The starting design is a 68-residue minibinder whose two helices and connecting loop lie against a MarR family transcriptional regulator from Natronomonas.

Target sequence: MSRDDDPVELGVQLLARLEHEELSLAELIDRIETITTHPETTRAILEEAETRGHITRDGDTVKPTAGRFLSFESEVVSREGDFDCQRCGASISTGYFMKLQAGEHGPFGSSCIRKVTGRE

Starting binder: NMLERKLASLKAQFDFLKSERMKVARKILMAPELDQDLVREQYALTRKEMAVKRQIEEVERQIAAERQ

In silico complex, binder last:
Amino acid sequence: MSRDDDPVELGVQLLARLEHEELSLAELIDRIETITTHPETTRAILEEAETRGHITRDGDTVKPTAGRFLSFESEVVSREGDFDCQRCGASISTGYFMKLQAGEHGPFGSSCIRKVTGRE
Amino acid sequence: NMLERKLASLKAQFDFLKSERMKVARKILMAPELDQDLVREQYALTRKEMAVKRQIEEVERQIAAERQ
């Protein structure tokens, strides 16, 4: 599990770094669920991210604002170990963590961290 | 290969429950206010999903033990 101290702040910071041109609500929920599945918290993340201008929303469509994307060279750290990917649950030996201001978020497999951030 | 068939069945059940929960999660966010009936449904599906996940983990441990 990633940081639990303030899942709303962690989620807002994740949404601030997304590279997608747009996502459906289902795709957005997929990213938020790497942090939390609690519906009250999910709703709070979406509302706060919108209030801060990190996303705009039109019904089932969400558009991240073009902001500062994560630098995979300086804002992602890899660690060797025995992990379960926070997105898909697969067993992985290299875990990738996002270095967000609120804390590290991960671990992810290499394909899942790219999918979550919108880089591929 | 009874354990592997059981694992496949549990994974299919897990995928189904996750899909159903995702539909509810989307409905919660589409509603203008937090709908307590939908929230209850989401938690019920989450509990079932977690129970199936625990069964998957147990079967995976059993398969690993048989291969040692």
């Amino acid at each position: 599990m990633s940081r639990d101290d303030d899942p709303v702040e962690l989620g807002v910071q994740l949404l601030a770094r997304l590279e997608h041109e747009e996502l459906s609500l289902a795709e957005l929920i997929d990213r938020i669920e790497t942090i939390t599945t609690h519906p009250e918290t999910t709703r709070a993340i979406l509302e706060e991210a919108e209030t801060r201008g990190h996303i705009t929303r039109d019904g089932d469509t969400v558009k991240p604002t073009a902001g500062r994307f994560l630098s995979f060279e300086s804002e992602v750290v890899s660690r060797e170990g025995d992990f379960d990917c926070q997105r898909c649950g697969a067993s992985i030996s290299t875990g990738y963590f996002m270095k967000l201001q609120a804390g590290e978020h991960g671990p992810f497999g290499s394909s899942c961290i790219r999918k979550v951030t919108g880089r591929e | 290969n009874m354990l592997e068939r059981k694992l496949a069945s549990l994974k299919a059940q897990f995928d189904f429950l996750k899909s159903e929960r995702m539909k509810v999660a989307r409905k919660i966010l589409m509603a203008p206010e937090l709908d307590q009936d939908l929230v209850r449904e989401q938690y019920a599906l989450t509990r079932k999903e977690m129970a199936v996940k625990r069964q998957i983990e147990e079967v995976e441990r059993q398969i690993a033990a048989e291969r040692q």

On the binder's first helix, Leu29 nestles among target Leu25, Ile29, Thr42, Arg43 and Leu46, while Arg21 and Arg26 form salt bridges with target Glu33 and Asp60. The loop's backbone hydrogen-bonds to target Arg43, and the second helix rests on target Pro39. Every structure and binding effect here is computed, and none is measured. Replacements are always in the binder.

## Step 1

Problem: Is Arg21→Trp + Pro32→Gln + Tyr43→Leu predicted to make the binder stick better?

Solution: No, it fares far worse. No reliable bound arrangement emerges. Trp cannot keep Arg21's salt bridge to target Glu33, nor Leu the hydrogen bonds from Tyr43 to target His38 and Glu40, though no single replacement can be blamed.

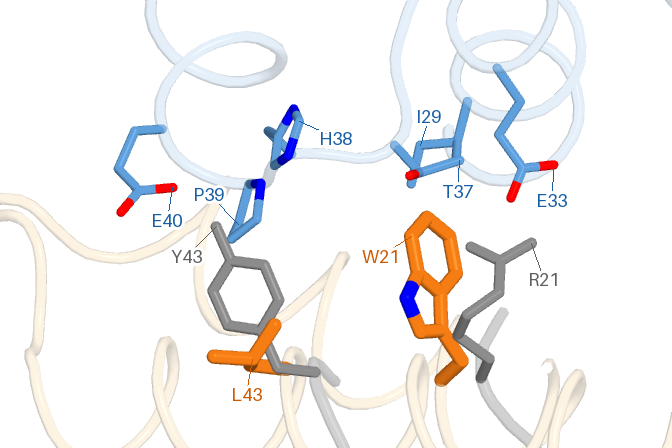
Tyr43→Leu and Arg21→Trp near target Glu33, His38 and Glu40, with old side chains gray, new ones orange and target residues blue. Only one of the repeated predictions is pictured each time, with dashes for its possible hydrogen bonds; some don't hold up in repeat predictions, and the text doesn't count them.

## Step 2

Problem: Should we expect Ala31→Arg + Glu33→Leu + Gln42→Tyr to leave binding intact, or change it?

Solution: Change it, for the worse. Tyr42 adds hydrogen bonds to target Glu33 and the backbone of target Thr37, while the loop's contacts stay the same. These contacts do not explain the decline.

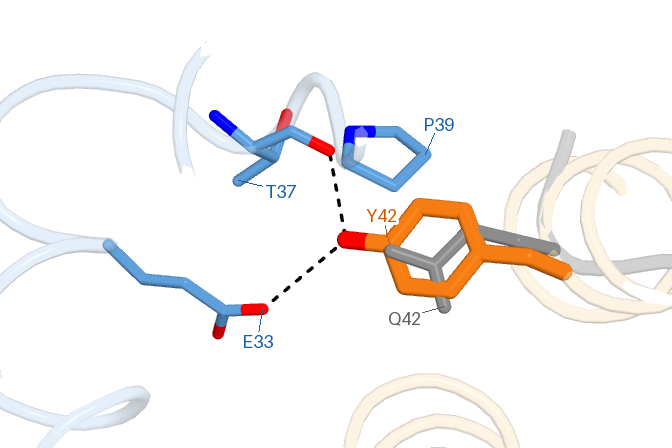
Gln42→Tyr with target Glu33, Thr37 and Pro39.

## Step 3

Problem: Is predicted binding impaired by Leu29→Tyr + Leu34→Phe?

Solution: Yes, it is impaired. Both rings reach target Pro39, but Tyr29 loses target Leu25, and binder Ile28 and Val39 come away from that proline. The larger side chains may be crowding out their neighbours.

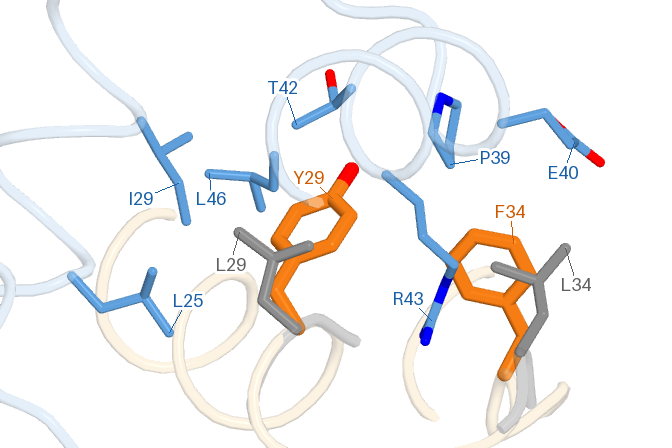
Leu29→Tyr and Leu34→Phe with target Leu25, Ile29, Pro39 and Arg43.

## Step 4

Problem: Is the Arg26→Gln + Leu34→Tyr + Tyr43→His variant predicted to be the better binder?

Solution: No, it is far worse. Neutral Gln26 gives up the salt bridge to target Asp60, Tyr34 shifts from target Arg43 to Glu40, and His43 finds no lasting partner. Any of these losses could contribute.

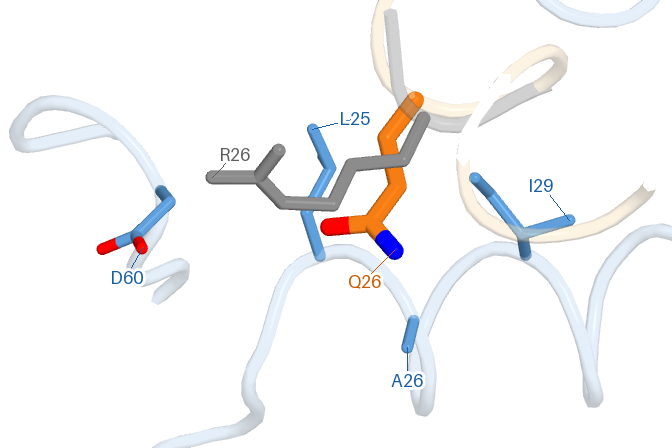
Arg26→Gln with target Leu25, Ala26, Ile29 and Asp60.

## Step 5

Problem: Does Gln42→Ala + Tyr43→Lys + Thr46→Phe strengthen modelled binding?

Solution: Yes, it does. Ala42 only grazes target Pro39, but Lys43 trades tyrosine's hydrogen bonds for a salt bridge to target Glu40, and Phe46 reaches target Thr37 where threonine had no stable contact. Charge pairing and added packing plausibly both help. All three replacements enter the best design so far.

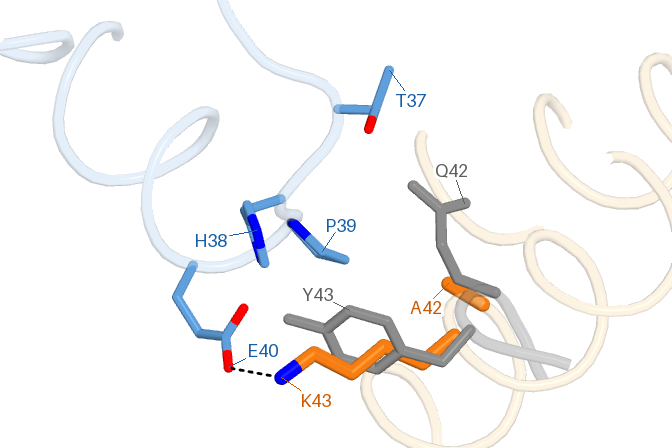
Tyr43→Lys and Gln42→Ala with target His38, Pro39 and Glu40.

## Step 6

Problem: Should we expect Ala31→Gly to alter binding?

Solution: No, predicted binding stays intact. The hydrogen bond to target Arg43 uses the binder's backbone, so glycine makes it too. With no gain, Ala31 stays.

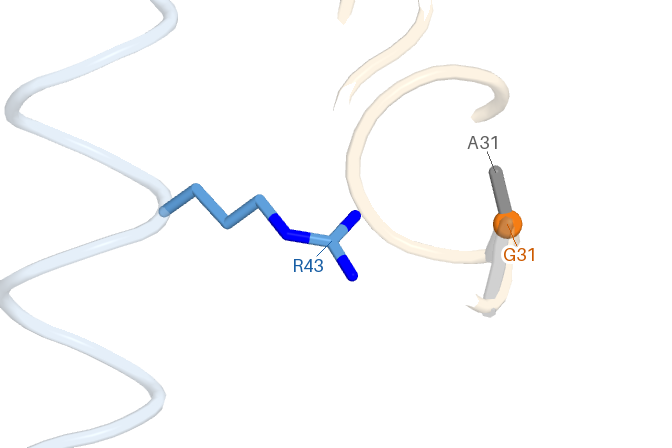
Ala31→Gly beside target Arg43.

## Step 7

Problem: Does Ala8→Lys + Ala31→Gly impair modelled binding?

Solution: No, it is preserved. Position 8 has no persistent contact with the target as either residue, and Gly31 again holds target Arg43. Neither replacement is kept.

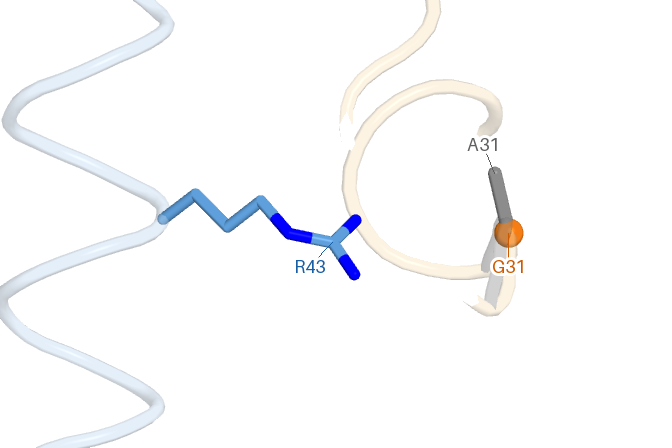
Ala31→Gly with target Arg43.

## Step 8

Problem: Is Asp15→Asn + Met22→Arg predicted to outdo the best design so far?

Solution: Yes, it comes out ahead. Arg22 keeps methionine's packing against target Ile29 and adds salt bridges to target Asp30 and Glu33. Its long stem and charged tip suit a hydrophobic spot bordered by acids. Position 15 stays off the interface, so Arg22 is the likelier cause, though it is not tested alone. Both replacements carry forward.

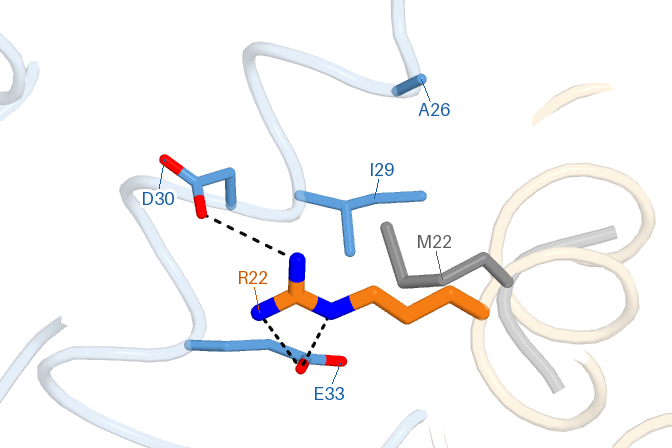
Met22→Arg with target Ile29, Asp30 and Glu33.

## Step 9

Problem: Does Ala31→Pro + Glu33→Ile + Leu34→Phe tighten predicted binding?

Solution: No, it makes it far worse. Phe34 keeps leucine's partners, but both Pro31 and Ile28 lose the backbone hydrogen bonds those positions made to target Arg43. Proline's rigidity may distort the loop in a way that alanine and glycine do not.

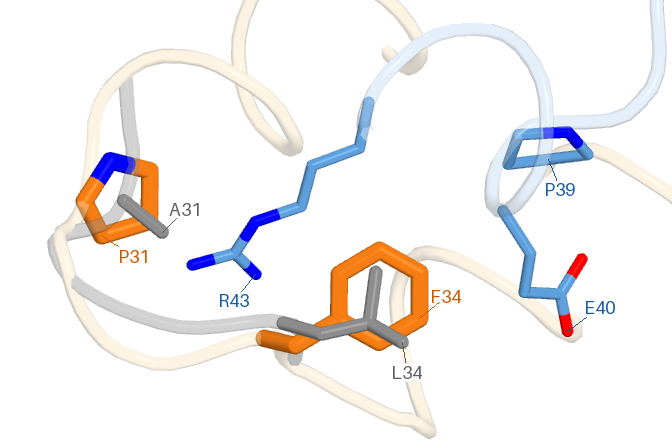
Leu34→Phe and Ala31→Pro with target Pro39, Glu40 and Arg43.

## Step 10

Problem: Would we expect binding to hold steady or shift with Arg21→Thr + Glu33→Val + Val39→Arg?

Solution: To shift, and greatly for the worse. The variant cannot be placed on the target with confidence. As in step 1, the residue that pairs with target Glu33 is gone, which suggests that Arg21 matters, although other replacements accompany its loss both times.

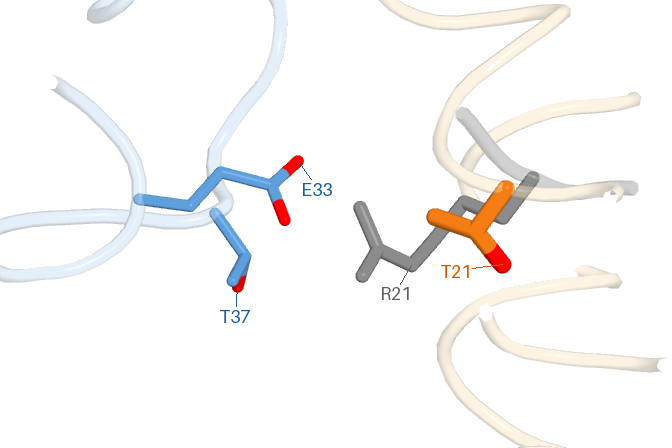
Arg21→Thr near target Glu33 and Thr37, with the variant overlaid on the earlier design's pose.

## Step 11

Problem: Is predicted binding harmed by Ala25→Val?

Solution: Not at all; it is enhanced. Both residues lie against target Ile29, and valine's two extra methyl groups probably fill the space more snugly. Nearby, binder Met30 shifts from target Asp60 to Gly59. Val25 joins the best design so far.

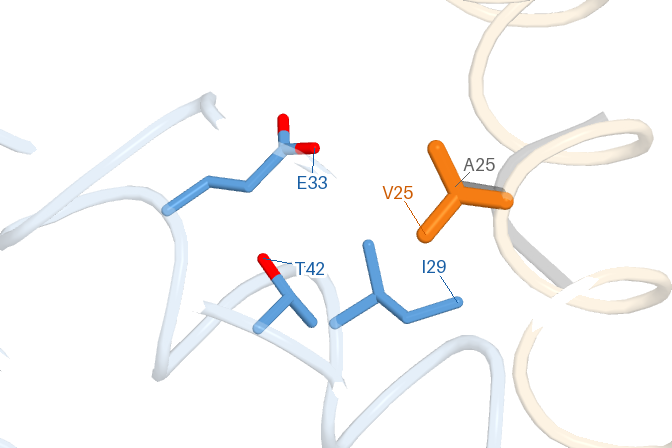
Ala25→Val with target Ile29, Glu33 and Thr42.

## Step 12

Problem: Is the Ile28→Val variant predicted to bind better?

Solution: No, the two are comparable. Valine retains the contact with target Pro39 and the backbone bond to target Arg43, and also leans on that arginine. Either branched side chain seems to serve, and Ile28 remains.

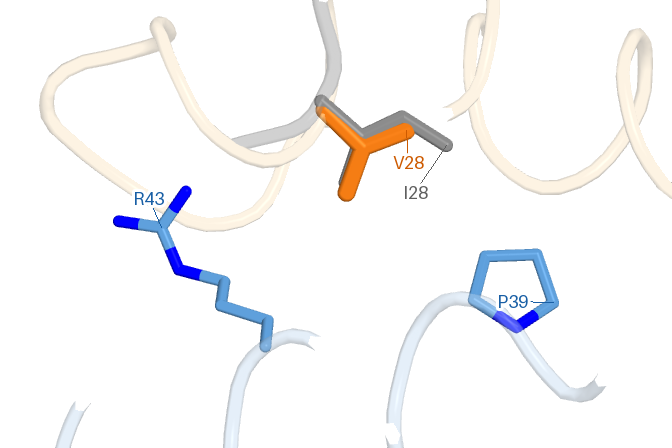
Ile28→Val with target Pro39 and Arg43.

## Step 13

Problem: Does Lys18→Leu + Glu33→Leu + Leu34→Met improve the modelled grip on the target?

Solution: No, it stays roughly where it was. Position 18 loses only a glancing contact with target Arg87, position 33 still skims target Arg43, and flexible Met34 covers target Glu40 and Arg43 as leucine does. None is adopted.

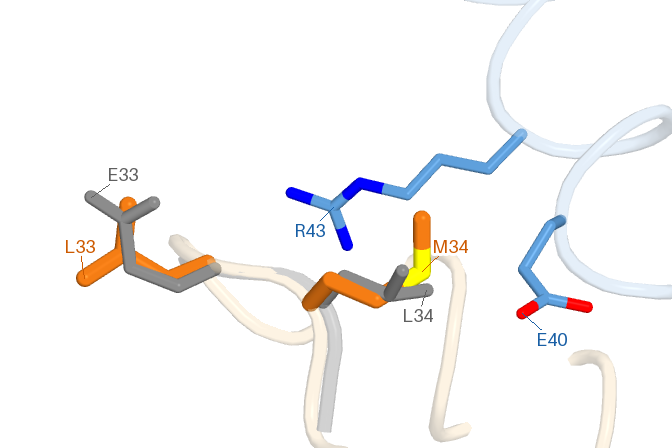
Leu34→Met and Glu33→Leu with target Glu40 and Arg43.

## Step 14

Problem: Should we expect Met30→Gln + Glu33→Gln to change binding?

Solution: No, it is left much the same. Gln30 still touches target Leu25 and exchanges packing on target Gly59 for a hydrogen bond to target Asp60, apparently an even trade. Gln33 remains peripheral, and neither is kept.

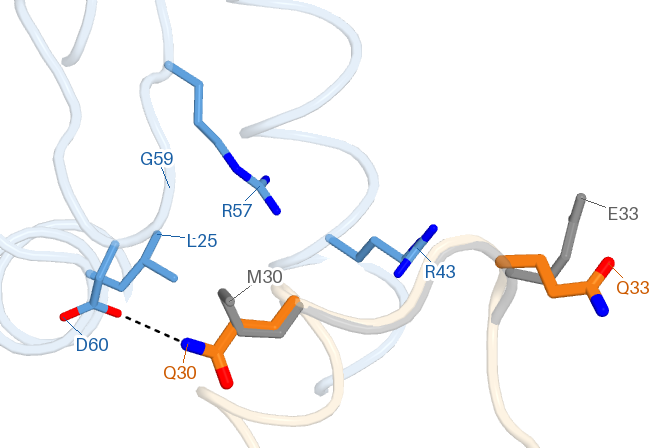
Met30→Gln and Glu33→Gln with target Leu25, Arg43, Gly59 and Asp60.

## Step 15

Problem: Does predicted binding suffer with Leu29→Pro + Leu34→Ala + Phe46→Leu?

Solution: Yes, severely. No dependable complex is predicted. Three packing side chains shrink at once, and proline may also disrupt the helix at Leu29, the binder's most connected residue.

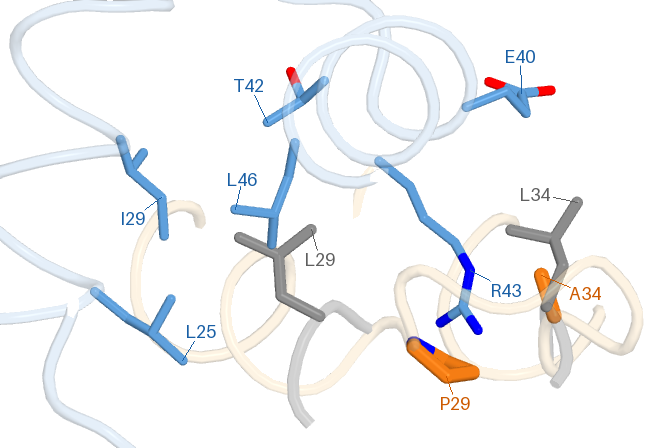
Leu29→Pro and Leu34→Ala near target Leu25, Ile29, Arg43 and Leu46, with the variant overlaid on the earlier design's pose.

## Step 16

Problem: Is Val25→Phe + Arg26→Asn + Leu34→Tyr predicted to give the better binder?

Solution: No, a far worse one. Phe25 stretches to target Thr37, Pro39 and Thr42, while binder Ile28 loses that proline, which hints at crowding. As in step 4, the salt bridge to target Asp60 disappears and Tyr34 leaves target Arg43, so the ring at 25 need not be the cause.

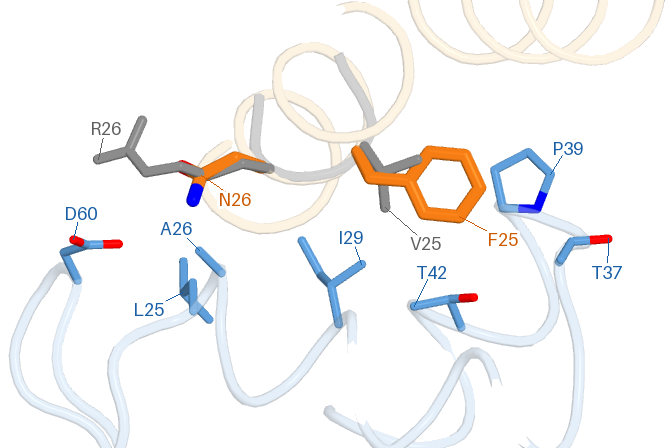
Val25→Phe and Arg26→Asn with target Ile29, Pro39, Thr42 and Asp60.

## Step 17

Problem: Does Glu33→Met make the binder stick better in the prediction?

Solution: No, binding is about level. Both side chains merely brush target Arg43, so the charge here seems to count for little. Glu33 stays.

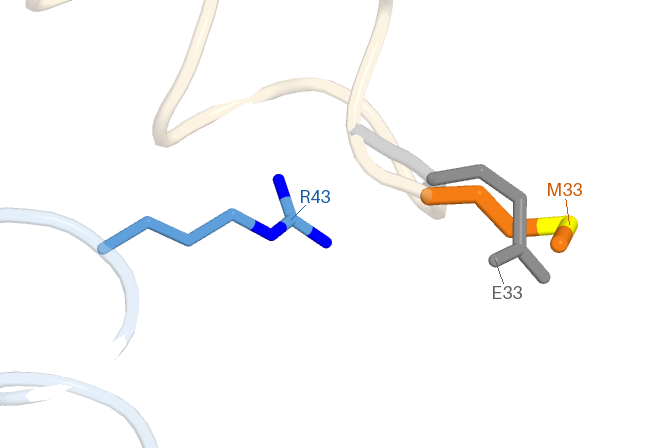
Glu33→Met beside target Arg43.

## What this target wants

The best design overall comes from step 11 and carries Asp15→Asn + Met22→Arg + Ala25→Val + Gln42→Ala + Tyr43→Lys + Thr46→Phe. It is predicted to bind far better than the start, with a confidently modelled interface.

Final binder: NMLERKLASLKAQFNFLKSERRKVVRKILMAPELDQDLVREAKALFRKEMAVKRQIEEVERQIAAERQ

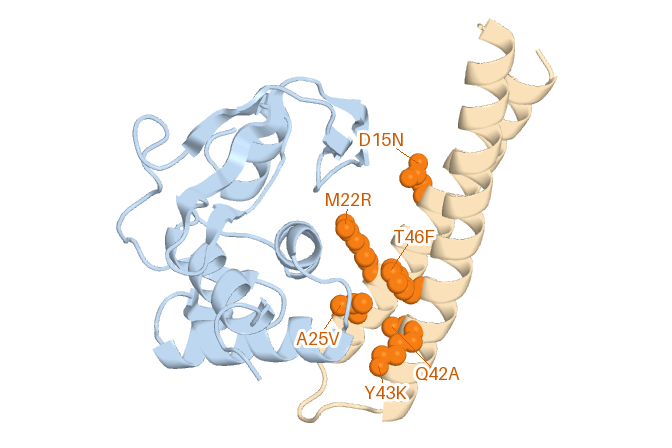
The final complex, with the target pale blue, the binder pale orange and side chains that differ from the start as orange spheres.

The predictions favor a compact hydrophobic centre: binder Leu29 in the patch around target Leu25, Ile29 and Leu46, Val25 against target Ile29, and Ile or Val at 28 against target Pro39. Around it, they favor positive side chains facing the target's acids: Arg21 and Arg22 at target Glu33 and Asp30, Arg26 at target Asp60, and Lys43 at target Glu40. Binder Phe46 extends the packing to target Thr37.

The loop does best when its backbone holds target Arg43, with Ala or Gly at 31 and Leu or Met at 34. Binder positions 8, 18, 30 and 33 accept some change without predicted gain.

The predictions disfavor removing Arg21 or Arg26, placing proline at 29 or 31, and putting aromatic rings at 25, 29 or 34. Each of these warnings comes from combined replacements, so the individual costs remain uncertain.